Student: What is the target?

Tutor: It is a heavy-metal-associated domain-containing protein from Neglectibacter, possibly just one domain of it. The site spans a loop carrying Gly16, His18 and Cys19, a helical stretch from Glu20 to Asp32 that includes Met21 and Arg25, and Thr69, Gly70 and Tyr71 near the chain's end.

Student: The target sequence is: MFGKKDRQEIKIGINGMHCEMCSARMQKAFLDAKGVLKAEVSLSDKCADIVYDAGKISAKDLKNIVTETGYEPV

The starting binder, a nanobody, is: QVKLEESGGGLVQAGGSLRLSCAASERPSSIYAMAWFRQAPGAEREFVAVIDWKTDLAYYADSVKGRFTISRDNAKVTVYLQMNNLKREDTAVYFCAVATSPEAGFAPEDYDYWGQGTQVTVSS

Predicted starting complex, target first:
Amino acid sequence: MFGKKDRQEIKIGINGMHCEMCSARMQKAFLDAKGVLKAEVSLSDKCADIVYDAGKISAKDLKNIVTETGYEPV
Amino acid sequence: QVKLEESGGGLVQAGGSLRLSCAASERPSSIYAMAWFRQAPGAEREFVAVIDWKTDLAYYADSVKGRFTISRDNAKVTVYLQMNNLKREDTAVYFCAVATSPEAGFAPEDYDYWGQGTQVTVSS
């Protein structure tokens, strides 16, 4: 049995997304990251709902992904 | 400086097709999107289509959905616009543009580099 999963959920506010291109790009960036299990980015709510394996990726890492994508975590 | 060269414009009868191409002279240090805009005489430049360079997803103005298809060749830093079922209202100068900002969307001011434009004229 490889690895236990430490599944956590987080909601991250995001500033700088102005259109569906932005939210789609943000969602792809989360889903490409190892340890992210689900990511739903809402343009209208200006946030992302993320399910992740805390053994592989931290909440800080997830916020860094927002910054690296070019947006601002709140 | 990145230079954009459009080609493929011309005169075509209504209902016809054209394929536009736009090649960048060199890869921008950061590329987020390549887009087509158009401008008819006396009008403002309007969005036609864009392809997101990070996701490879395409987005279209409502007026061209189902008739136009944007595609790309990443290795050549080239974007294409296949225009089918052309209408007189499609007559315009078509401009290729590149965005280097992740906040870029559908407005001309979101784009940093522009081609000189290629004329498309649709006759009836």

How are its variants judged?

Tutor: Structures and outcomes are computed, not measured, with changes in binding reflecting how a prediction model scores each interface. Each trial modifies the incumbent, the best design so far, and is compared with it. Substitutions are always in the binder, and the residues they touch are the target's. Numbering is sequential along each chain, not an antibody scheme.

Student: The first trial changes tyrosine 32 to phenylalanine in CDR1 and phenylalanine 106 to tryptophan in CDR3. The old residues rest on Arg25 and Met21, respectively.

Tutor: Predicted affinity falls. No reliable pose emerges, so the lost hydroxyl and the larger ring cannot be judged separately.

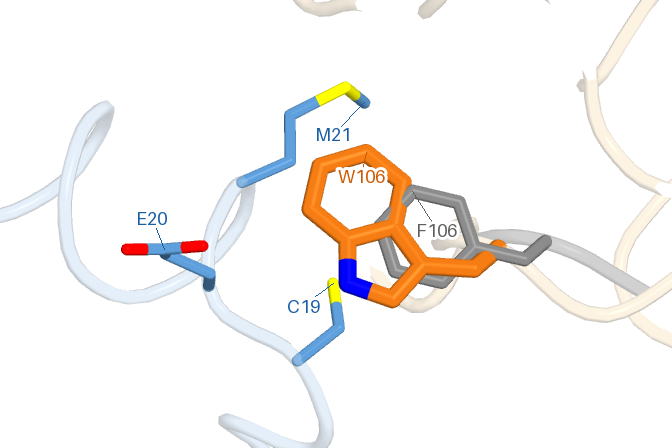
Phenylalanine 106 to tryptophan near Cys19, Glu20 and Met21, with the old side chain gray, the new one orange and target residues blue. Dashes in these pictures mark polar contacts in a single prediction; the text counts only contacts that most of the models share.

Student: What about alanine 33 to phenylalanine, lysine 54 to glutamate and proline 102 to arginine? Ala33 grazes Met21, and Lys54 in CDR2 lies against Arg25. Pro102 packs on Gly70 and Tyr71, with backbone hydrogen bonds to Arg25 and Tyr71.

Tutor: The combination is predicted to impair binding. Its placement is uncertain, though arginine at 102 might be too large, or be repelled by Arg25.

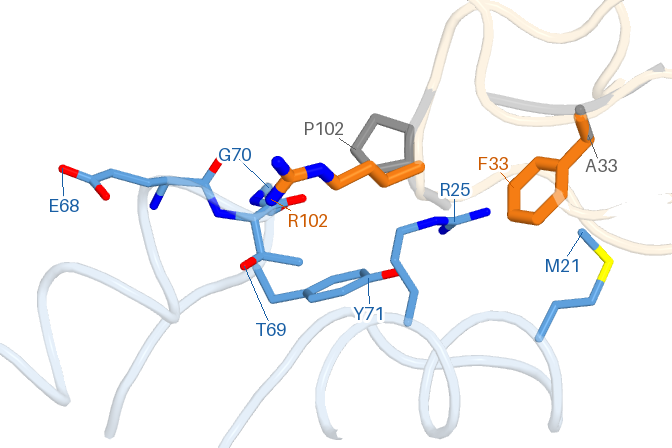
Proline 102 to arginine and alanine 33 to phenylalanine, overlaid on the earlier pose near Met21, Arg25 and Tyr71.

Student: Next come leucine 57 to phenylalanine and phenylalanine 106 to tryptophan. Leu57 just brushes Ala24, while Phe106 sits on Met21.

Tutor: This variant is inferior by the score and has no dependable pose. Both losses involving Trp106 include another substitution, so its bulk is only a suspect.

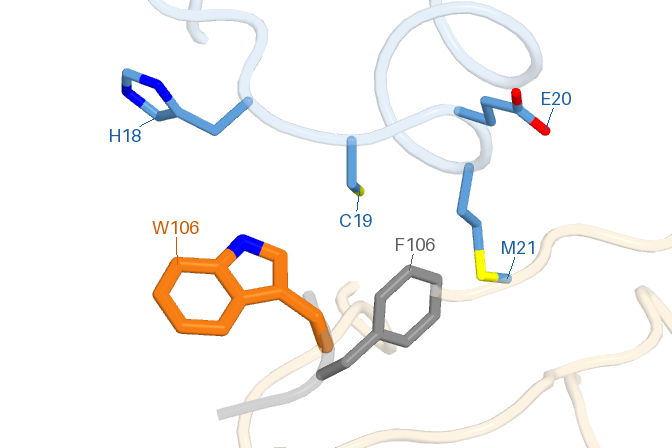
Phenylalanine 106 to tryptophan beside His18, Cys19, Glu20 and Met21.

Student: And glutamate 103 to histidine with glycine 105 to tryptophan? Glu103 lies against Gly16 and His18, and Gly105 skims Cys19 and Met21.

Tutor: The modelled interaction gets weaker, and the binder has no clear position. Replacing glycine with a large ring could crowd the site or strain CDR3.

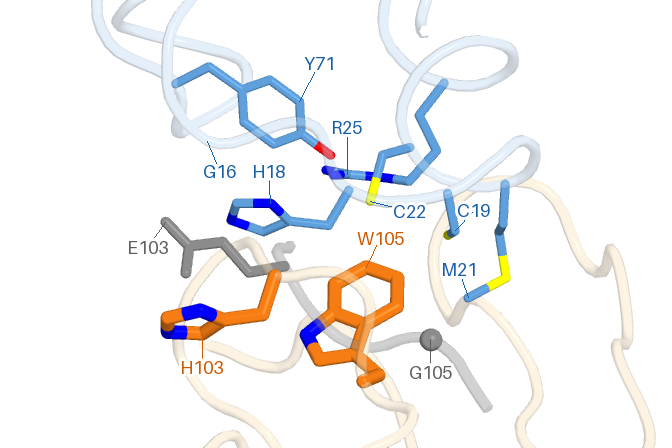
Glutamate 103 to histidine and glycine 105 to tryptophan near Gly16, His18, Cys19 and Met21.

Student: How does aspartate 52 to glutamate fare alone? Asp52 touches Met21 and forms a salt bridge with Arg25.

Tutor: It is predicted to be deleterious, leaving no trustworthy pose. The charge is unchanged, so the salt bridge probably depends on aspartate's shorter reach.

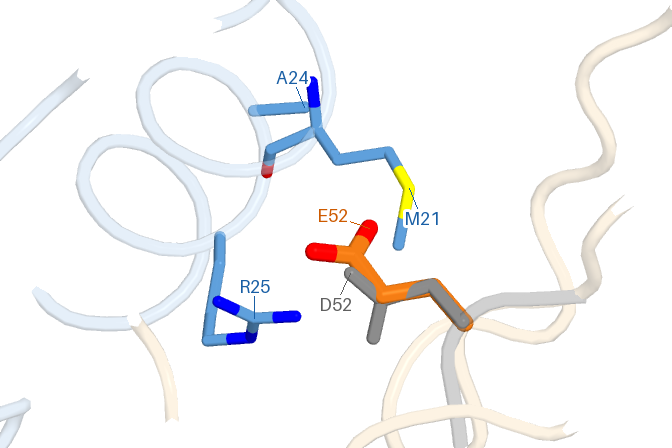
Aspartate 52 to glutamate, superimposed on the earlier pose by Met21, Ala24 and Arg25.

Student: Now take proline 102 to alanine. The proline contacts Gly70 and Tyr71, and its backbone bonds to Arg25 and Tyr71.

Tutor: Predicted affinity rises sharply, and this becomes the incumbent. Ala102 keeps all those contacts, while the binder's Ala33 now packs on Met21. Removing the ring may let the loop settle more comfortably, although the contacts hardly explain so large a gain.

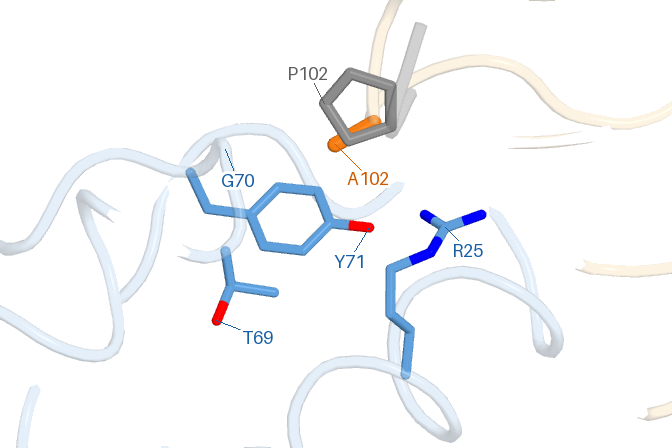
Proline 102 to alanine beside Arg25, Thr69, Gly70 and Tyr71.

Student: What follows from alanine 102 to proline plus tyrosine 111 to tryptophan? Ala102 holds Arg25, Gly70 and Tyr71, whereas Tyr111 scarcely reaches Met21.

Tutor: The modelled interaction gets much weaker, with no convincing pose. Undoing the previous gain could account for this, leaving tryptophan's effect unknown.

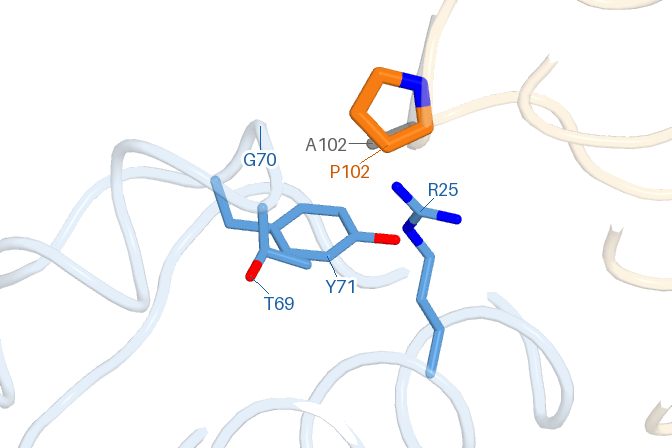
Alanine 102 to proline near Arg25, Gly70 and Tyr71.

Student: Then there is phenylalanine 106 to tyrosine. In the incumbent, that ring rests on Cys19.

Tutor: It is predicted to be neutral, so the incumbent stays. Tyr106 keeps the Cys19 contact, and the binder's Glu103 gains one with Tyr71. The hydroxyl seems tolerated but finds no bonding partner on the target.

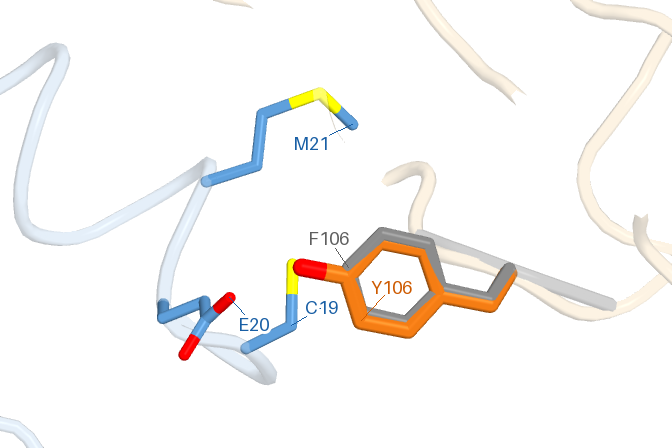
Phenylalanine 106 to tyrosine next to Cys19, Glu20 and Met21.

Student: Consider alanine 33 to leucine with lysine 54 to phenylalanine. Ala33 contacts Met21, and Lys54 contacts Arg25.

Tutor: The pair is predicted to improve binding and is carried forward. Leu33 stays on Met21, while Phe54 spreads across Arg25, Lys28 and Ala29. Elsewhere in the binder, Tyr32 hydrogen-bonds to Thr69's backbone, Phe106 regains Met21 and Asp52 loses it. Leucine plausibly suits the greasy methionine, and phenylalanine removes a positive charge from beside a basic patch, but neither is tested alone.

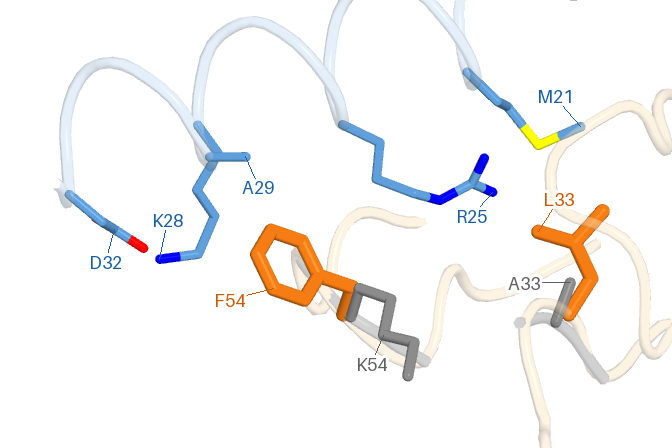
Lysine 54 to phenylalanine and alanine 33 to leucine, with Met21, Arg25, Lys28 and Ala29.

Student: What of isoleucine 31 to leucine, tyrosine 32 to isoleucine and phenylalanine 106 to tyrosine? Ile31 has no steady partner, Tyr32 lies on Arg25 and bonds to Thr69, and Phe106 touches Met21.

Tutor: This design is superior by the score, making all three part of the incumbent. Leu31 still has no steady partner, and Ile32 gives up the hydrogen bond and merely grazes Arg25. Tyr106 packs on Cys19 and Met21 and hydrogen-bonds to Glu20, while the binder's Glu103 picks up Tyr71. The new bond may help, but Tyr106 alone was neutral earlier, so any benefit from it presumably depends on the other changes.

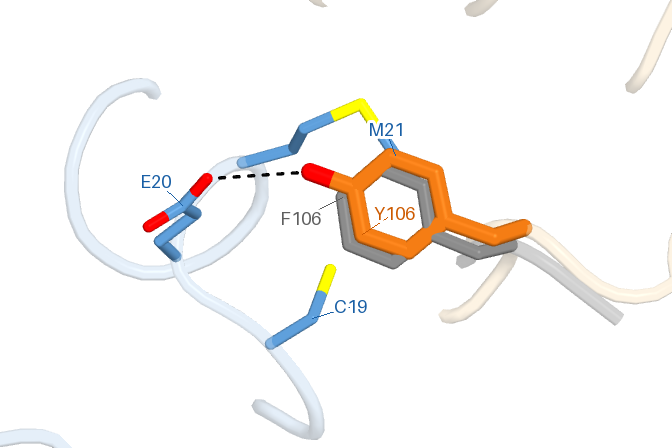
Phenylalanine 106 to tyrosine among Cys19, Glu20 and Met21.

Student: Another trial makes tyrosine 59 to phenylalanine, alanine 102 to valine and glycine 105 to leucine. Tyr59 covers Glu20 and Met21, Ala102 meets Arg25, Gly70 and Tyr71, and Gly105 lightly touches Cys19 and Met21.

Tutor: Predicted affinity falls steeply, and the complex cannot be placed reliably. Branched side chains may overfill the space at 102 or 105, though no single substitution can be blamed.

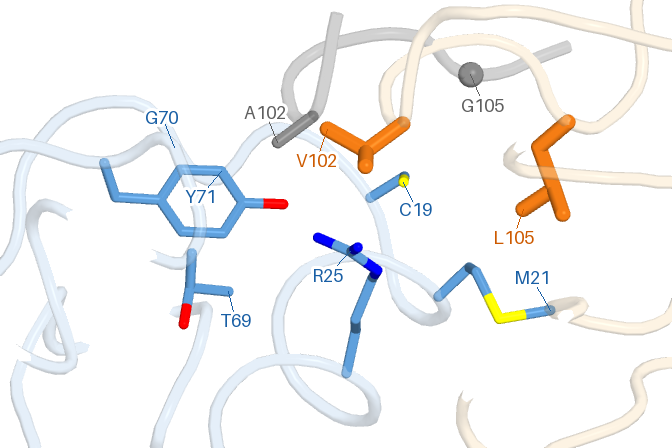
Alanine 102 to valine and glycine 105 to leucine near Cys19, Met21, Arg25 and Tyr71.

Student: How about leucine 33 to methionine, aspartate 52 to glutamate and alanine 102 to aspartate? Leu33 contacts Met21, Asp52 pairs with Arg25, and Ala102 sits against Gly70 and Tyr71 while bonding through its backbone.

Tutor: Together they are predicted to be strongly deleterious. No firm pose results. Glu52 already lost on its own, and Asp102 may push a charge into a snug spot.

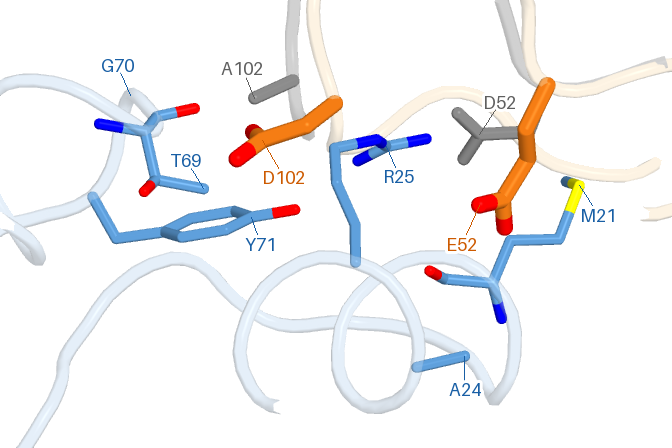
Alanine 102 to aspartate and aspartate 52 to glutamate, laid over the earlier pose near Met21, Arg25 and Tyr71.

Student: And phenylalanine 54 to tyrosine? The ring currently spans Arg25, Lys28 and Ala29.

Tutor: Predicted affinity is essentially unchanged, and Phe54 stays. Tyrosine retains that packing and adds a hydrogen bond to the target's Asp32. Such a bond may do little more than replace bonds to water.

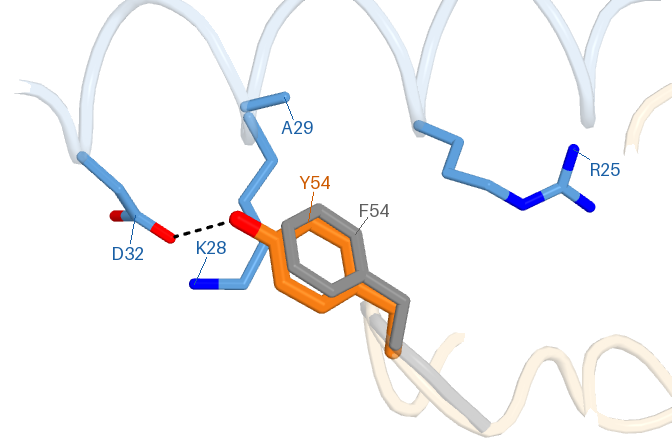
Phenylalanine 54 to tyrosine with the target's Arg25, Lys28, Ala29 and Asp32.

Student: Now leucine 33 to tyrosine, phenylalanine 54 to tryptophan and tyrosine 59 to phenylalanine. Leu33 touches Met21, Phe54 covers Arg25, Lys28 and Ala29, and Tyr59 lies on Glu20 and Met21.

Tutor: The variant is far inferior by the score. Tyr33 keeps Met21 and hydrogen-bonds to Tyr71, Phe59 keeps its partners, and both Phe59 and the binder's Leu57 pack on Ala24. However, Trp54 only brushes Arg25. The binder also loses Thr55's packing on Arg25, Ala102's bond to it, and Glu103's packing on His18. The larger rings may shift the binder, trading central contacts for less useful ones.

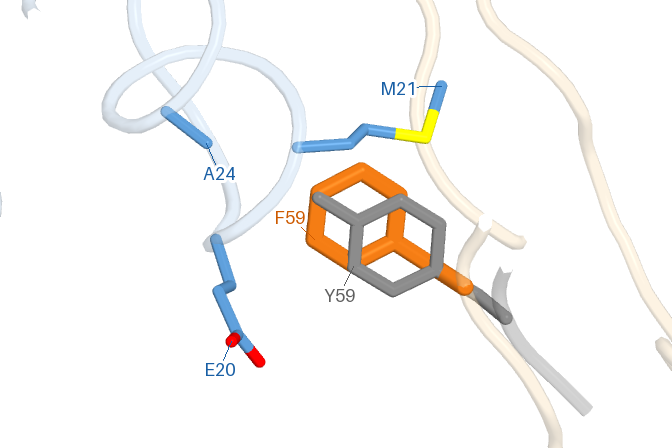
Tyrosine 59 to phenylalanine beside Glu20, Met21 and Ala24.

Student: What happens with aspartate 52 to glutamate and glutamate 103 to arginine? Asp52 bridges to Arg25, while Glu103 packs on Gly16, His18 and Tyr71 and hydrogen-bonds to His18.

Tutor: The modelled interaction gets far weaker, without a credible pose. Arginine could disrupt the His18 bond, but Glu52 clouds that reading.

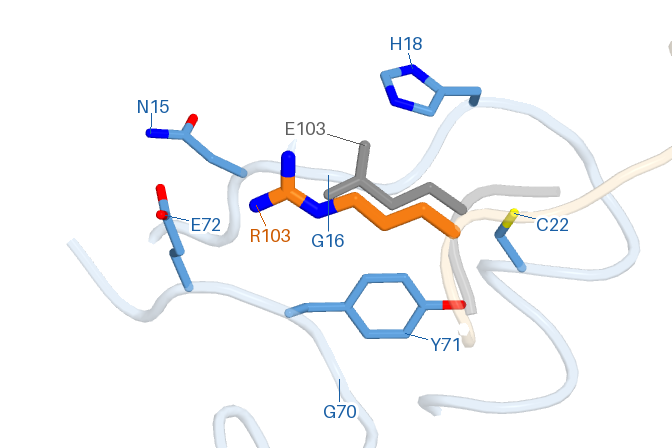
Glutamate 103 to arginine near Gly16, His18 and Tyr71.

Student: What does threonine 55 to tyrosine do? Thr55 rests against Arg25 and Lys28.

Tutor: It is predicted to impair binding severely. Tyr55 packs on Arg25, Lys28 and Ala29, but the binder's Phe54 loses all three. The neighboring rings apparently compete for one patch.

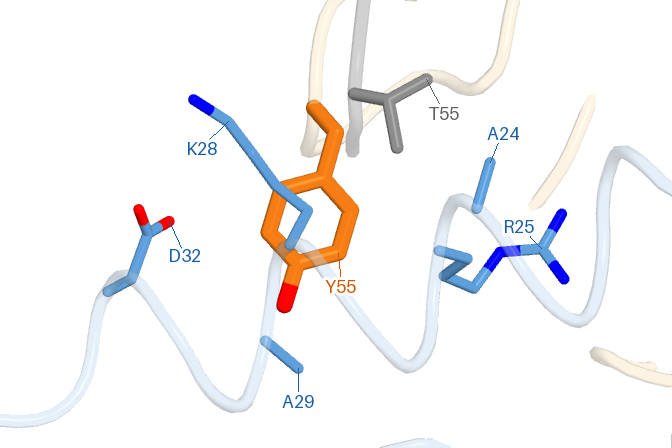
Threonine 55 to tyrosine by Arg25, Lys28 and Ala29.

Student: Take leucine 33 to glutamate and tyrosine 59 to arginine. Both old residues contact Met21, and Tyr59 also touches Glu20.

Tutor: Predicted affinity falls a long way, and the pose is unresolved. Charges around methionine are probably costly, even if arginine could in principle pair with Glu20.

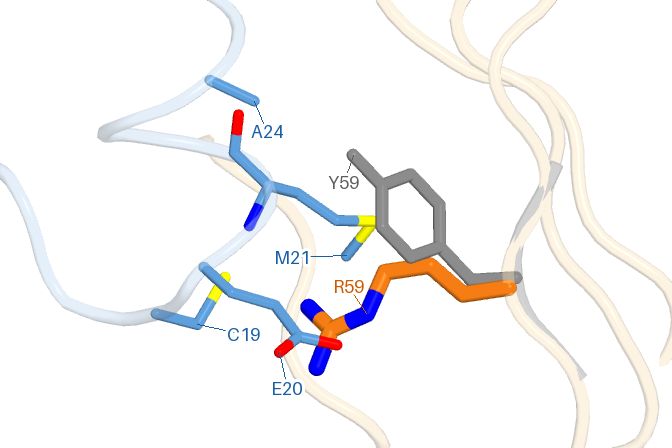
Tyrosine 59 to arginine, placed on the earlier pose near Glu20 and Met21.

Student: And aspartate 52 to serine with tyrosine 106 to lysine? Asp52 pairs with Arg25, and Tyr106 covers Cys19 and Met21 while bonding to Glu20.

Tutor: This is predicted to be highly deleterious, with no settled arrangement. Serine cannot form the salt bridge and lysine lacks the ring, so either could be responsible.

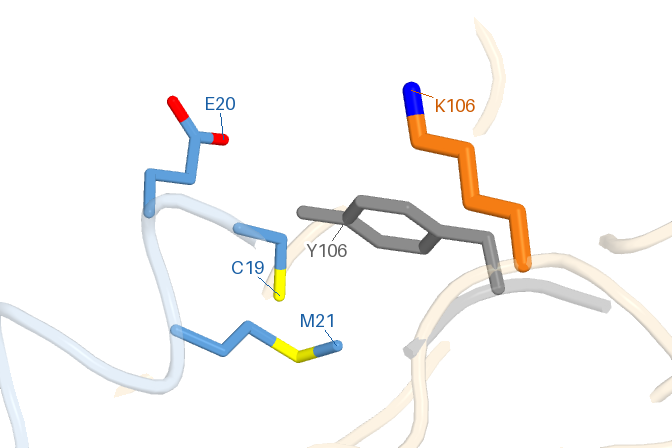
Tyrosine 106 to lysine, overlaid on the earlier pose beside Cys19, Glu20 and Met21.

Student: What about aspartate 52 to tryptophan, glutamate 103 to leucine and tyrosine 106 to lysine? The old residues bond to Arg25, His18 and Glu20, respectively.

Tutor: The modelled interaction gets drastically weaker, and no pose is dependable. Three polar anchors change at once, so their shares of the loss are unknown.

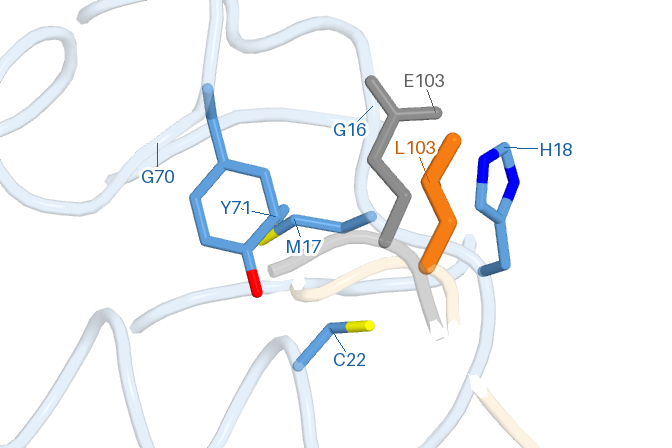
Glutamate 103 to leucine, superimposed on the earlier pose near Gly16, His18 and Tyr71.

Student: Which design is best overall?

Tutor: It is the one carrying Leu31, Ile32, Leu33, Phe54, Ala102 and Tyr106, far superior to the start by the score and with a confidently predicted interface. Its sequence is: QVKLEESGGGLVQAGGSLRLSCAASERPSSLILMAWFRQAPGAEREFVAVIDWFTDLAYYADSVKGRFTISRDNAKVTVYLQMNNLKREDTAVYFCAVATSAEAGYAPEDYDYWGQGTQVTVSS

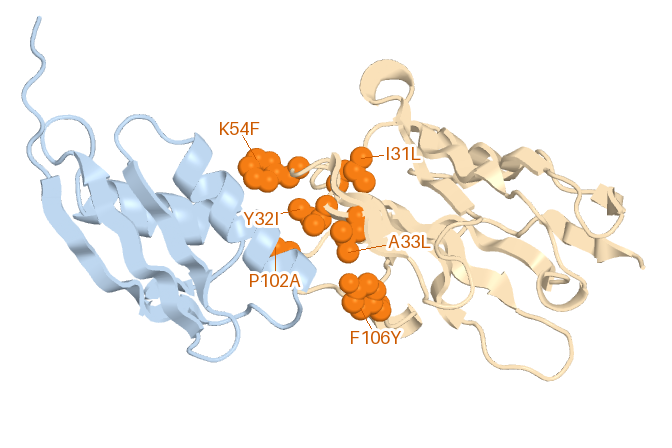
The final complex, with the target pale blue, the binder pale orange and side chains that differ from the start as orange spheres.

Student: So what does this target want from a binder?

Tutor: The predictions favor a nonpolar or aromatic surround for the target's Met21, supplied by the binder's Leu33, Val50, Tyr59 and Tyr106. For Arg25, they favor a short acid, Asp52, and a backbone bond from position 102, where alanine is best among those tried and also fits against Gly70 and Tyr71. Phenylalanine or tyrosine at 54 covers Arg25, Lys28 and Ala29, with a small Thr55 beside it. Glu103 bonds to His18 and Tyr106 to Glu20, though neither bond's value is isolated.

The clearest things to avoid are glutamate at 52, proline at 102 and a second ring at 55. Bulk at 105, tryptophan at 54 or 106, and charges around Met21 also look unfavorable, but only from combined substitutions. An extra hydrogen bond does not by itself raise predicted affinity.